User: Which surface of the target does this antibody Fv cover? The target is a RelE/StbE family mRNA interferase toxin from Lactobacillus crispatus.

Target: MKRRELRYEEACKKDLKFLSKVDRTIITDVKAAVDILLDYELLPDEYKDHPLQRLYSGYNDFHVRDPEKGEKPDDKNDVVIYKLQNSGKKLLLVRVGSHLKLFHDQYSSK

Starting design: VH: QVQLKESGPGLVAPSQSLSITCTVSGFPVTVYAVNWIRQPPGKGLEWLGMILGGRYIEYNSALKSRLSITKDNSKSQVFLKMNSLQTDDTARYYCARGKTPKLSSRRLAYWGQGTLVTVSA VL: DIQMTQTTSSLSASLGDRVTISCRASHDIFDKLNWYQQKPDGTLKLLIYYTSRLASGVPSRFSGSGSGTDYSLTISNLEQEDVATYFCQQGDSSPATFGGGTKLEIK

Model: It covers a helical stretch from T28 to D39, the neighboring Y40, P44, E46 and Y47, loop residues around R24, and a strand and loop from H63 to E71. Every structure and binding effect described here is computed, not measured. Binder residues carry HC or LC for the heavy or light chain, target residues have no prefix, and numbering is sequential along each chain.

User: What does HC T100->P/S104->R do?

Model: HC T100 has no lasting contact, while HC S104 hydrogen bonds to R65 and, through its backbone, to D29. Predicted affinity falls below that of the start. The model cannot place this design reliably, so contacts offer no explanation.

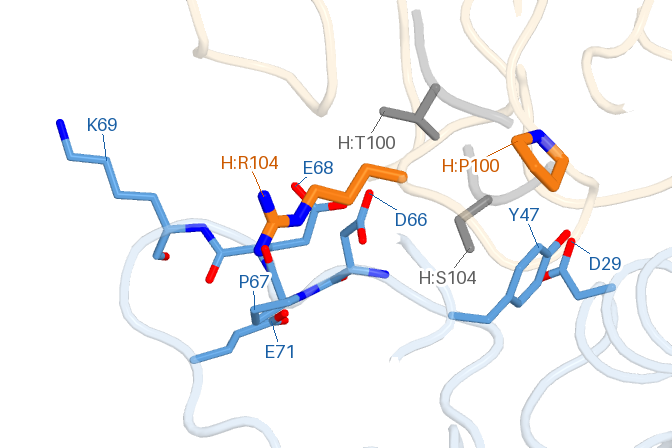
HC T100->P/S104->R is overlaid on the earlier pose near D29, Y47 and D66, with old side chains gray, new ones orange and target residues blue. Each close-up shows one of several predicted models, with close polar atoms joined by dashes; some don't hold up in repeat predictions, and the text doesn't count them.

User: And HC E58->T?

Model: HC E58 hydrogen bonds to T28. The design is predicted to bind more weakly. Its pose is uncertain, though threonine may be too short to make that bond.

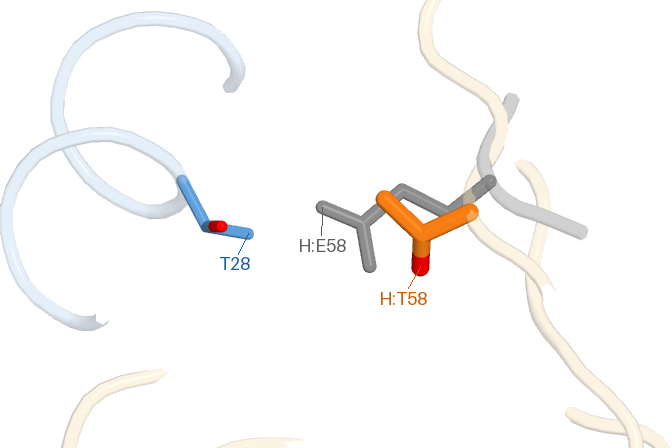
HC E58->T is shown with T28.

User: What about HC L52->M/G54->S with LC F30->I?

Model: HC L52 rests against A32, HC G54 grazes D35 and D39, and LC F30 grazes R24. Predicted affinity rises, making this the running best. HC M52 stays against A32, HC S54 hydrogen bonds to D39 and through its backbone to D35, and LC I30 brushes V22 and K76. The new bonds may help, but no single mutation can take the credit.

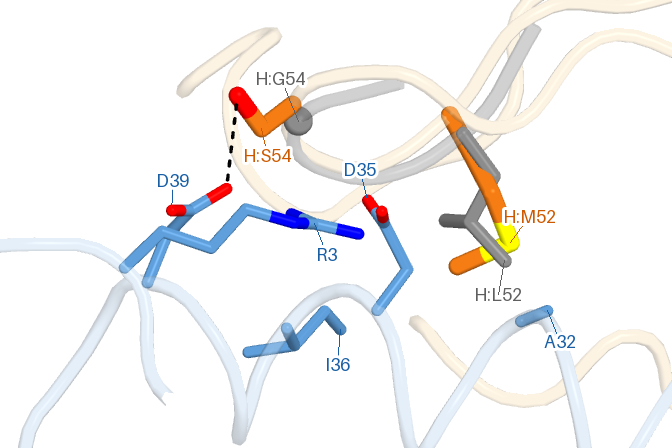
HC L52->M/G54->S is shown with A32, D35 and D39.

User: From there, what does LC D92->T/S94->R do?

Model: In CDR-L3, LC D92 forms a salt bridge with R24, and LC S94 skims T25. By the model, binding becomes less likely. LC R94 bonds to T28 and pairs with D29, but LC T92 only brushes T25, and the bonds from HC E58 to T28 and LC D28 to R24 disappear. These losses probably outweigh the gains.

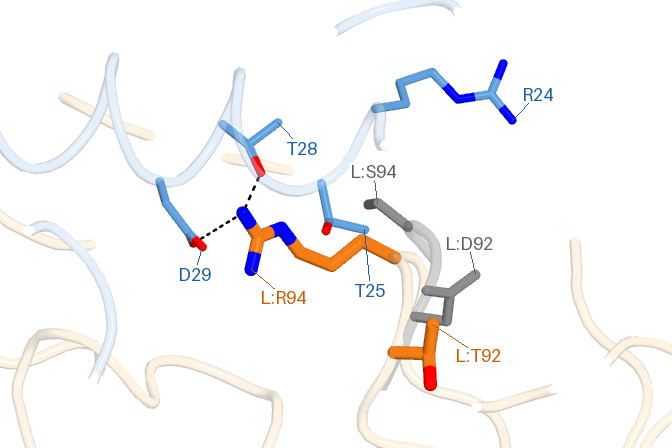
LC D92->T/S94->R appears with R24, T25, T28 and D29.

User: How does HC S54->R fare?

Model: HC S54 bonds to D35 and D39. Predicted affinity falls. Arginine lies against D39 without forming either bond or a salt bridge, which suggests that this acidic spot suits a small residue better than a long positive one.

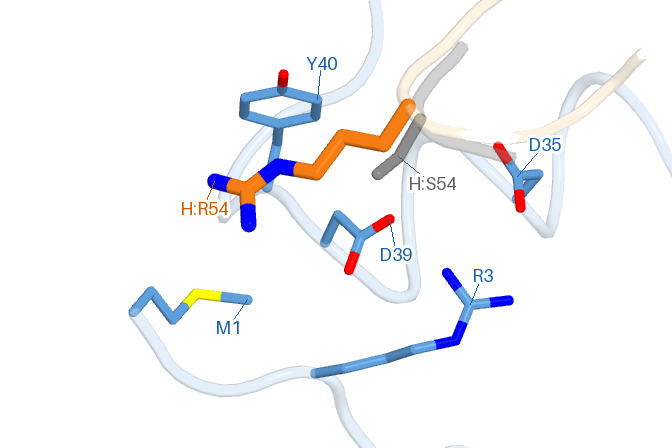
HC S54->R appears with R3, D35 and D39.

User: And LC R53->N?

Model: LC R53, in CDR-L2, forms a salt bridge with E68 and bonds to the K69 backbone. The design is predicted to bind more tightly and becomes the running best. Asparagine merely grazes K69, so the contacts do not explain the gain.

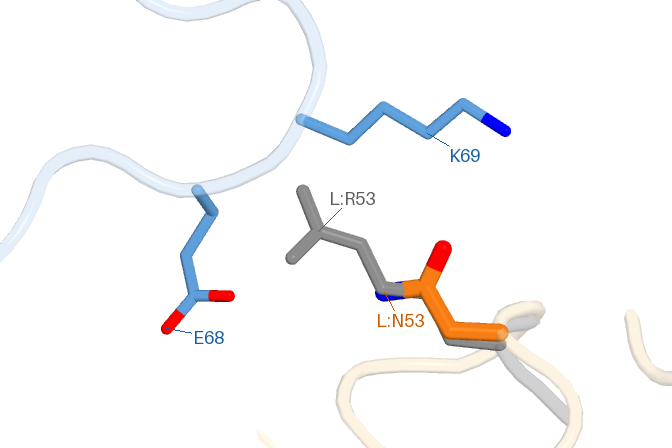
LC R53->N is shown with E68 and K69.

User: What happens with HC M52->W?

Model: HC M52 sits against A32 on the helix. Predicted affinity falls sharply. Tryptophan touches both T28 and A32, but HC Y56 and HC E58 lose their contacts with T28. The large ring probably crowds its neighbors away.

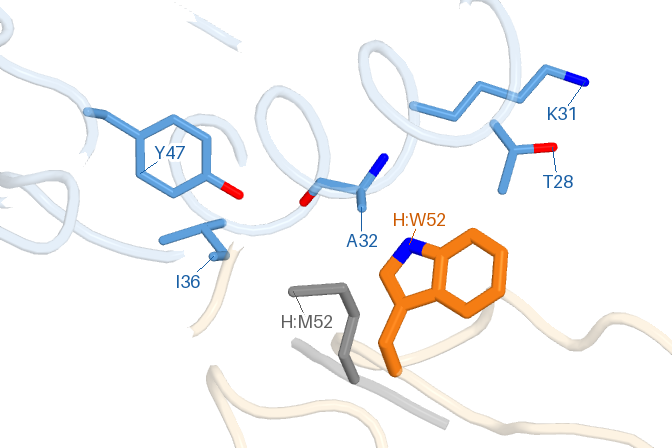
HC M52->W is drawn with T28, K31 and A32.

User: What about HC L103->F/R106->K/R107->G?

Model: In CDR-H3, HC L103 touches D29, HC R106 touches T25 and pairs with D29, and HC R107 pairs with E68. The design is predicted to bind more weakly. HC F103 meets T25, T28 and D29, HC K106 turns to E68, and HC G107 makes no lasting contact. Losing the D29 salt bridge may matter, as may lost packing on I36, P44 and E46.

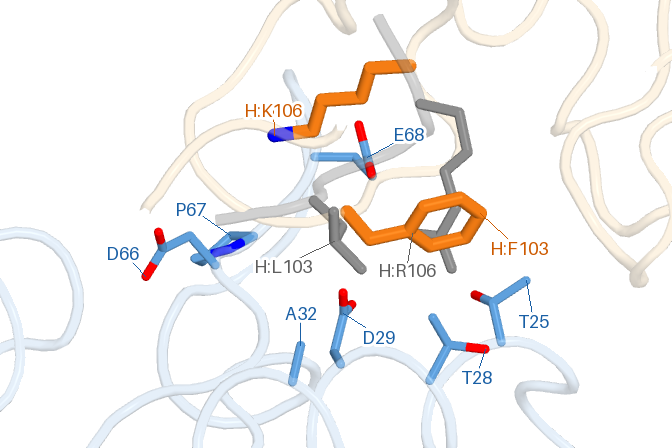
HC L103->F/R106->K is drawn with T25, D29 and E68.

User: And the reversal HC S54->G?

Model: HC S54 bonds to D35 and D39. Predicted affinity is about unchanged, and the running best keeps serine. Glycine retains the backbone bond to D35, suggesting that this bond matters more than the hydroxyl's bond to D39.

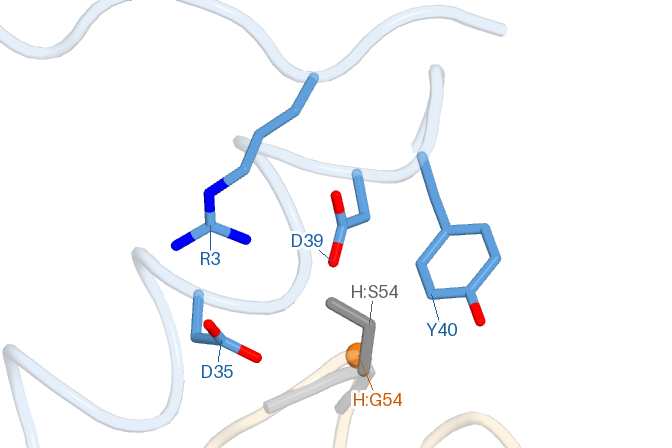
HC S54->G appears with D35, D39 and Y40.

User: What does HC T30->V/M50->E/R55->K do?

Model: HC T30 touches Y40, HC M50 grazes T28, and HC R55 lies against R3 while its backbone bonds to D35. The model makes binding far less likely. HC V30 and HC K55 keep those contacts, and HC E50 has no steady partner. An unpaired charge near the interface could be costly, but the contacts leave the cause open.

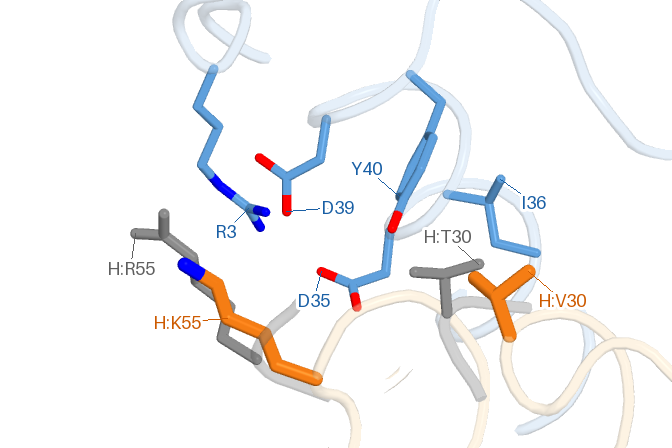
HC T30->V/R55->K is shown with R3, D35 and Y40.

User: How about HC E58->D with LC S93->L?

Model: HC E58 bonds to T28, and LC S93 touches R24. The design is predicted to bind much more weakly. LC L93 still touches R24, but HC D58 loses T28, and HC R106 loses T25 and D29. As with threonine, a shorter side chain at HC 58 may lack the reach, though the leucine could contribute.

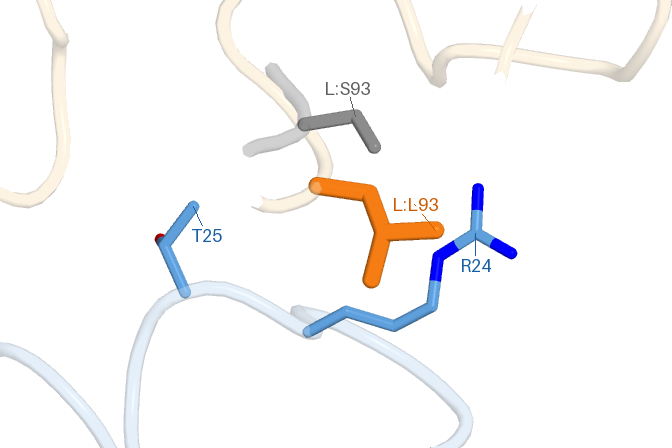
LC S93->L is drawn with R24 and T25.

User: And HC G53->M/R55->P/T100->V?

Model: HC G53 skims D35 and I36, HC R55 contacts R3 and D35, and HC T100 rests on E46. Predicted affinity falls steeply, and no dependable pose emerges. Methionine may crowd the helix, or proline, which lacks a backbone NH, may disturb the loop's bonding to D35.

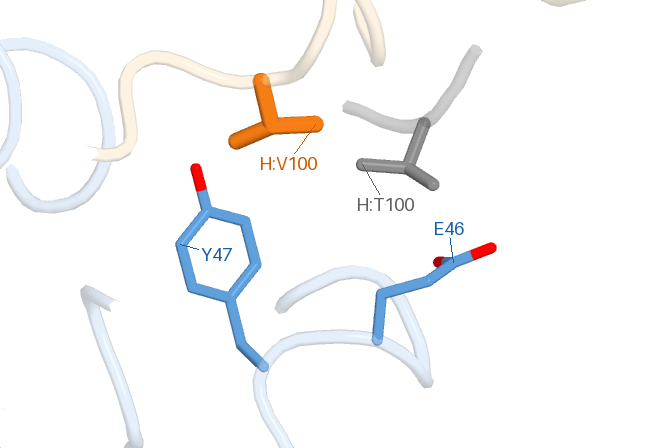
HC T100->V is overlaid on the earlier pose near E46 and Y47.

User: What about HC S104->A with LC Y50->S?

Model: HC S104 now only brushes D29, while LC Y50 lies on E68 and bonds to E71. This design is less likely to bind, by the model. HC A104 has no stable contact, and LC S50 bonds to E68 but gives up E71. The tyrosine's surface and reach may be missed, and heavy chain packing on I36, P44 and E46 also drops.

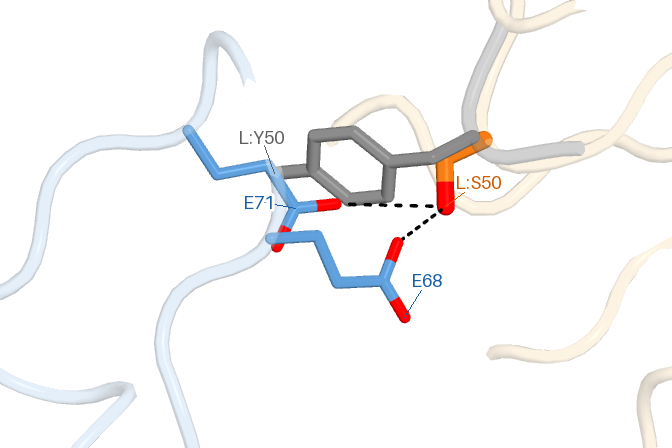
LC Y50->S appears with E68 and E71.

User: What happens with HC K102->Q and LC K32->H/Y50->Q?

Model: HC K102 pairs with D66, bonds to the E46 and H63 backbones and lies against Y47. LC K32 sits near the similarly charged R65, and LC Y50 contacts E68 and E71. Predicted affinity falls greatly. HC Q102 only rests against V64 and R65, LC H32 grazes T25, and LC Q50 loses contact. Dismantling the lysine's network is a plausible cause, though this design does not isolate it.

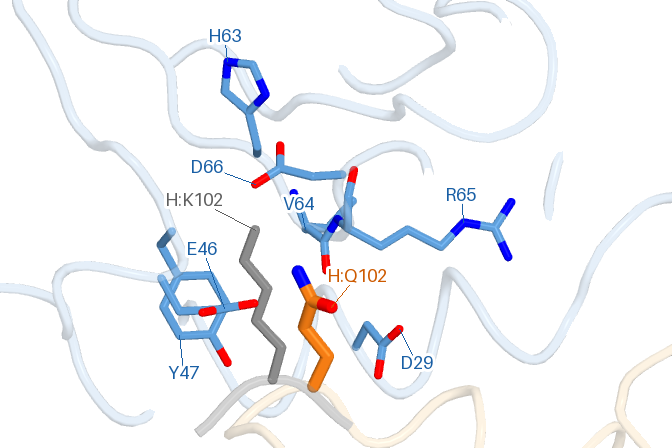
HC K102->Q is shown with E46, Y47, H63 and D66.

User: And HC S54->T/L103->V with LC S93->I?

Model: HC S54 bonds to D35 and D39, HC L103 touches D29, and LC S93 touches R24. The design is predicted to bind far more weakly. HC T54 keeps its bonds, HC V103 shifts to T28, and LC I93 adds T25. All three branch close to the backbone and might strain their loops, but the contacts hardly explain so large a drop.

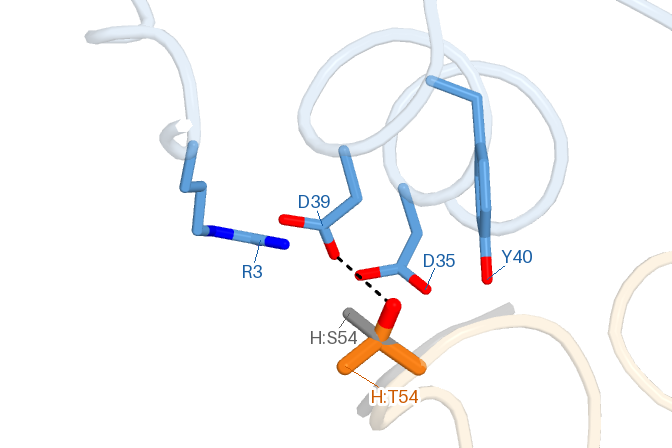
HC S54->T is drawn with D35, D39 and Y40.

User: What does HC V31->F/Y56->S do?

Model: HC V31 touches I36 and P44, while HC Y56 lies across T28, K31, A32 and D35. Predicted affinity rises, and this becomes the running best. HC F31 adds Y40, and HC S56 bonds to D35 through both side chain and backbone. HC M52 also reaches T28, and HC S54 engages D35 further. The ring probably covers more nonpolar surface while serine lets CDR-H2 settle onto the helix, but their shares cannot be separated.

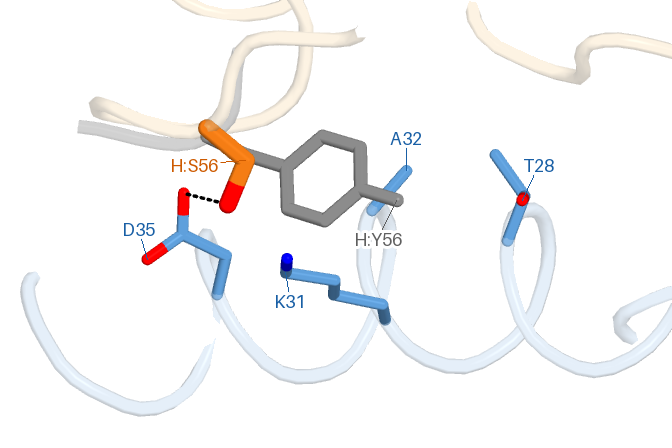
HC Y56->S appears with T28, K31, A32 and D35.

User: How about HC G53->A/R107->F with LC S93->Q?

Model: HC G53 skims A32, D35 and I36, HC R107 pairs with E68, and LC S93 touches R24. By the model, binding is less likely. HC A53 meets I36 and LC Q93 keeps R24, but HC F107 loses E68, HC M52 loses A32, and HC S54 loses backbone bonds with D35. The added methyl may nudge CDR-H2 off the helix, and the missing salt bridge may also count.

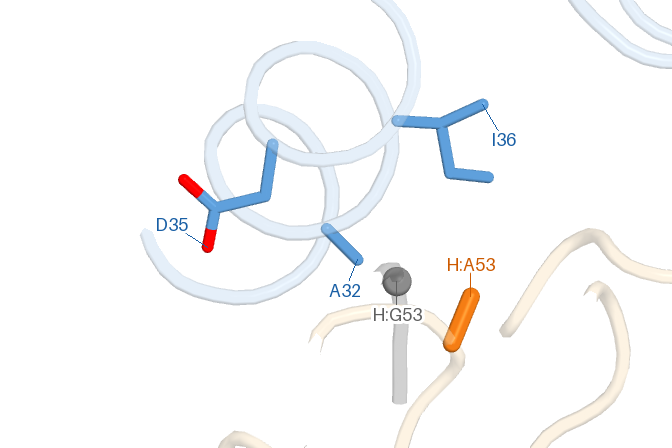
HC G53->A is shown with A32, D35 and I36.

User: Which design is best overall?

Model: The one carrying HC V31->F/L52->M/G54->S/Y56->S and LC F30->I/R53->N. It is predicted to bind far more tightly than the start, with a confidently modelled interface.

Final design: VH: QVQLKESGPGLVAPSQSLSITCTVSGFPVTFYAVNWIRQPPGKGLEWLGMIMGSRSIEYNSALKSRLSITKDNSKSQVFLKMNSLQTDDTARYYCARGKTPKLSSRRLAYWGQGTLVTVSA VL: DIQMTQTTSSLSASLGDRVTISCRASHDIIDKLNWYQQKPDGTLKLLIYYTSNLASGVPSRFSGSGSGTDYSLTISNLEQEDVATYFCQQGDSSPATFGGGTKLEIK

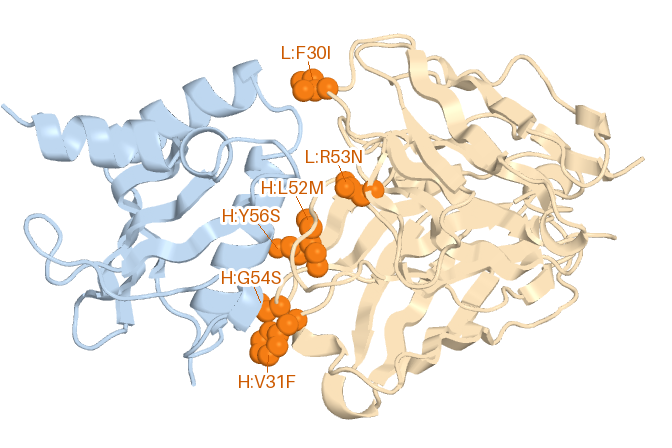
The whole final complex has the target in pale blue, the binder in pale orange and the side chains that differ from the start as orange spheres.

User: What does this target want from a binder?

Model: Along the helix, the predictions favor a close-fitting CDR-H2: flexible methionine at HC 52 against A32, glycine at HC 53, small residues at HC 54 and HC 56 that hydrogen bond to D35, and glutamate at HC 58 to reach T28. Beside these, they favor an aromatic ring at HC 31 over I36, Y40 and P44.

Elsewhere they favor keeping matched charges: HC K102 with D66, HC R106 with D29, HC R107 with E68 and LC D92 with R24, plus LC Y50 spanning E68 and E71. Many of these preferences rest on combined mutations, and not every salt bridge helps, since predicted affinity rises when asparagine replaces LC R53.

The predictions argue most directly against tryptophan at HC 52, arginine at HC 54 and a shorter side chain at HC 58. More tentatively, they disfavor new prolines in the heavy chain loops and an unpaired acid at HC 50.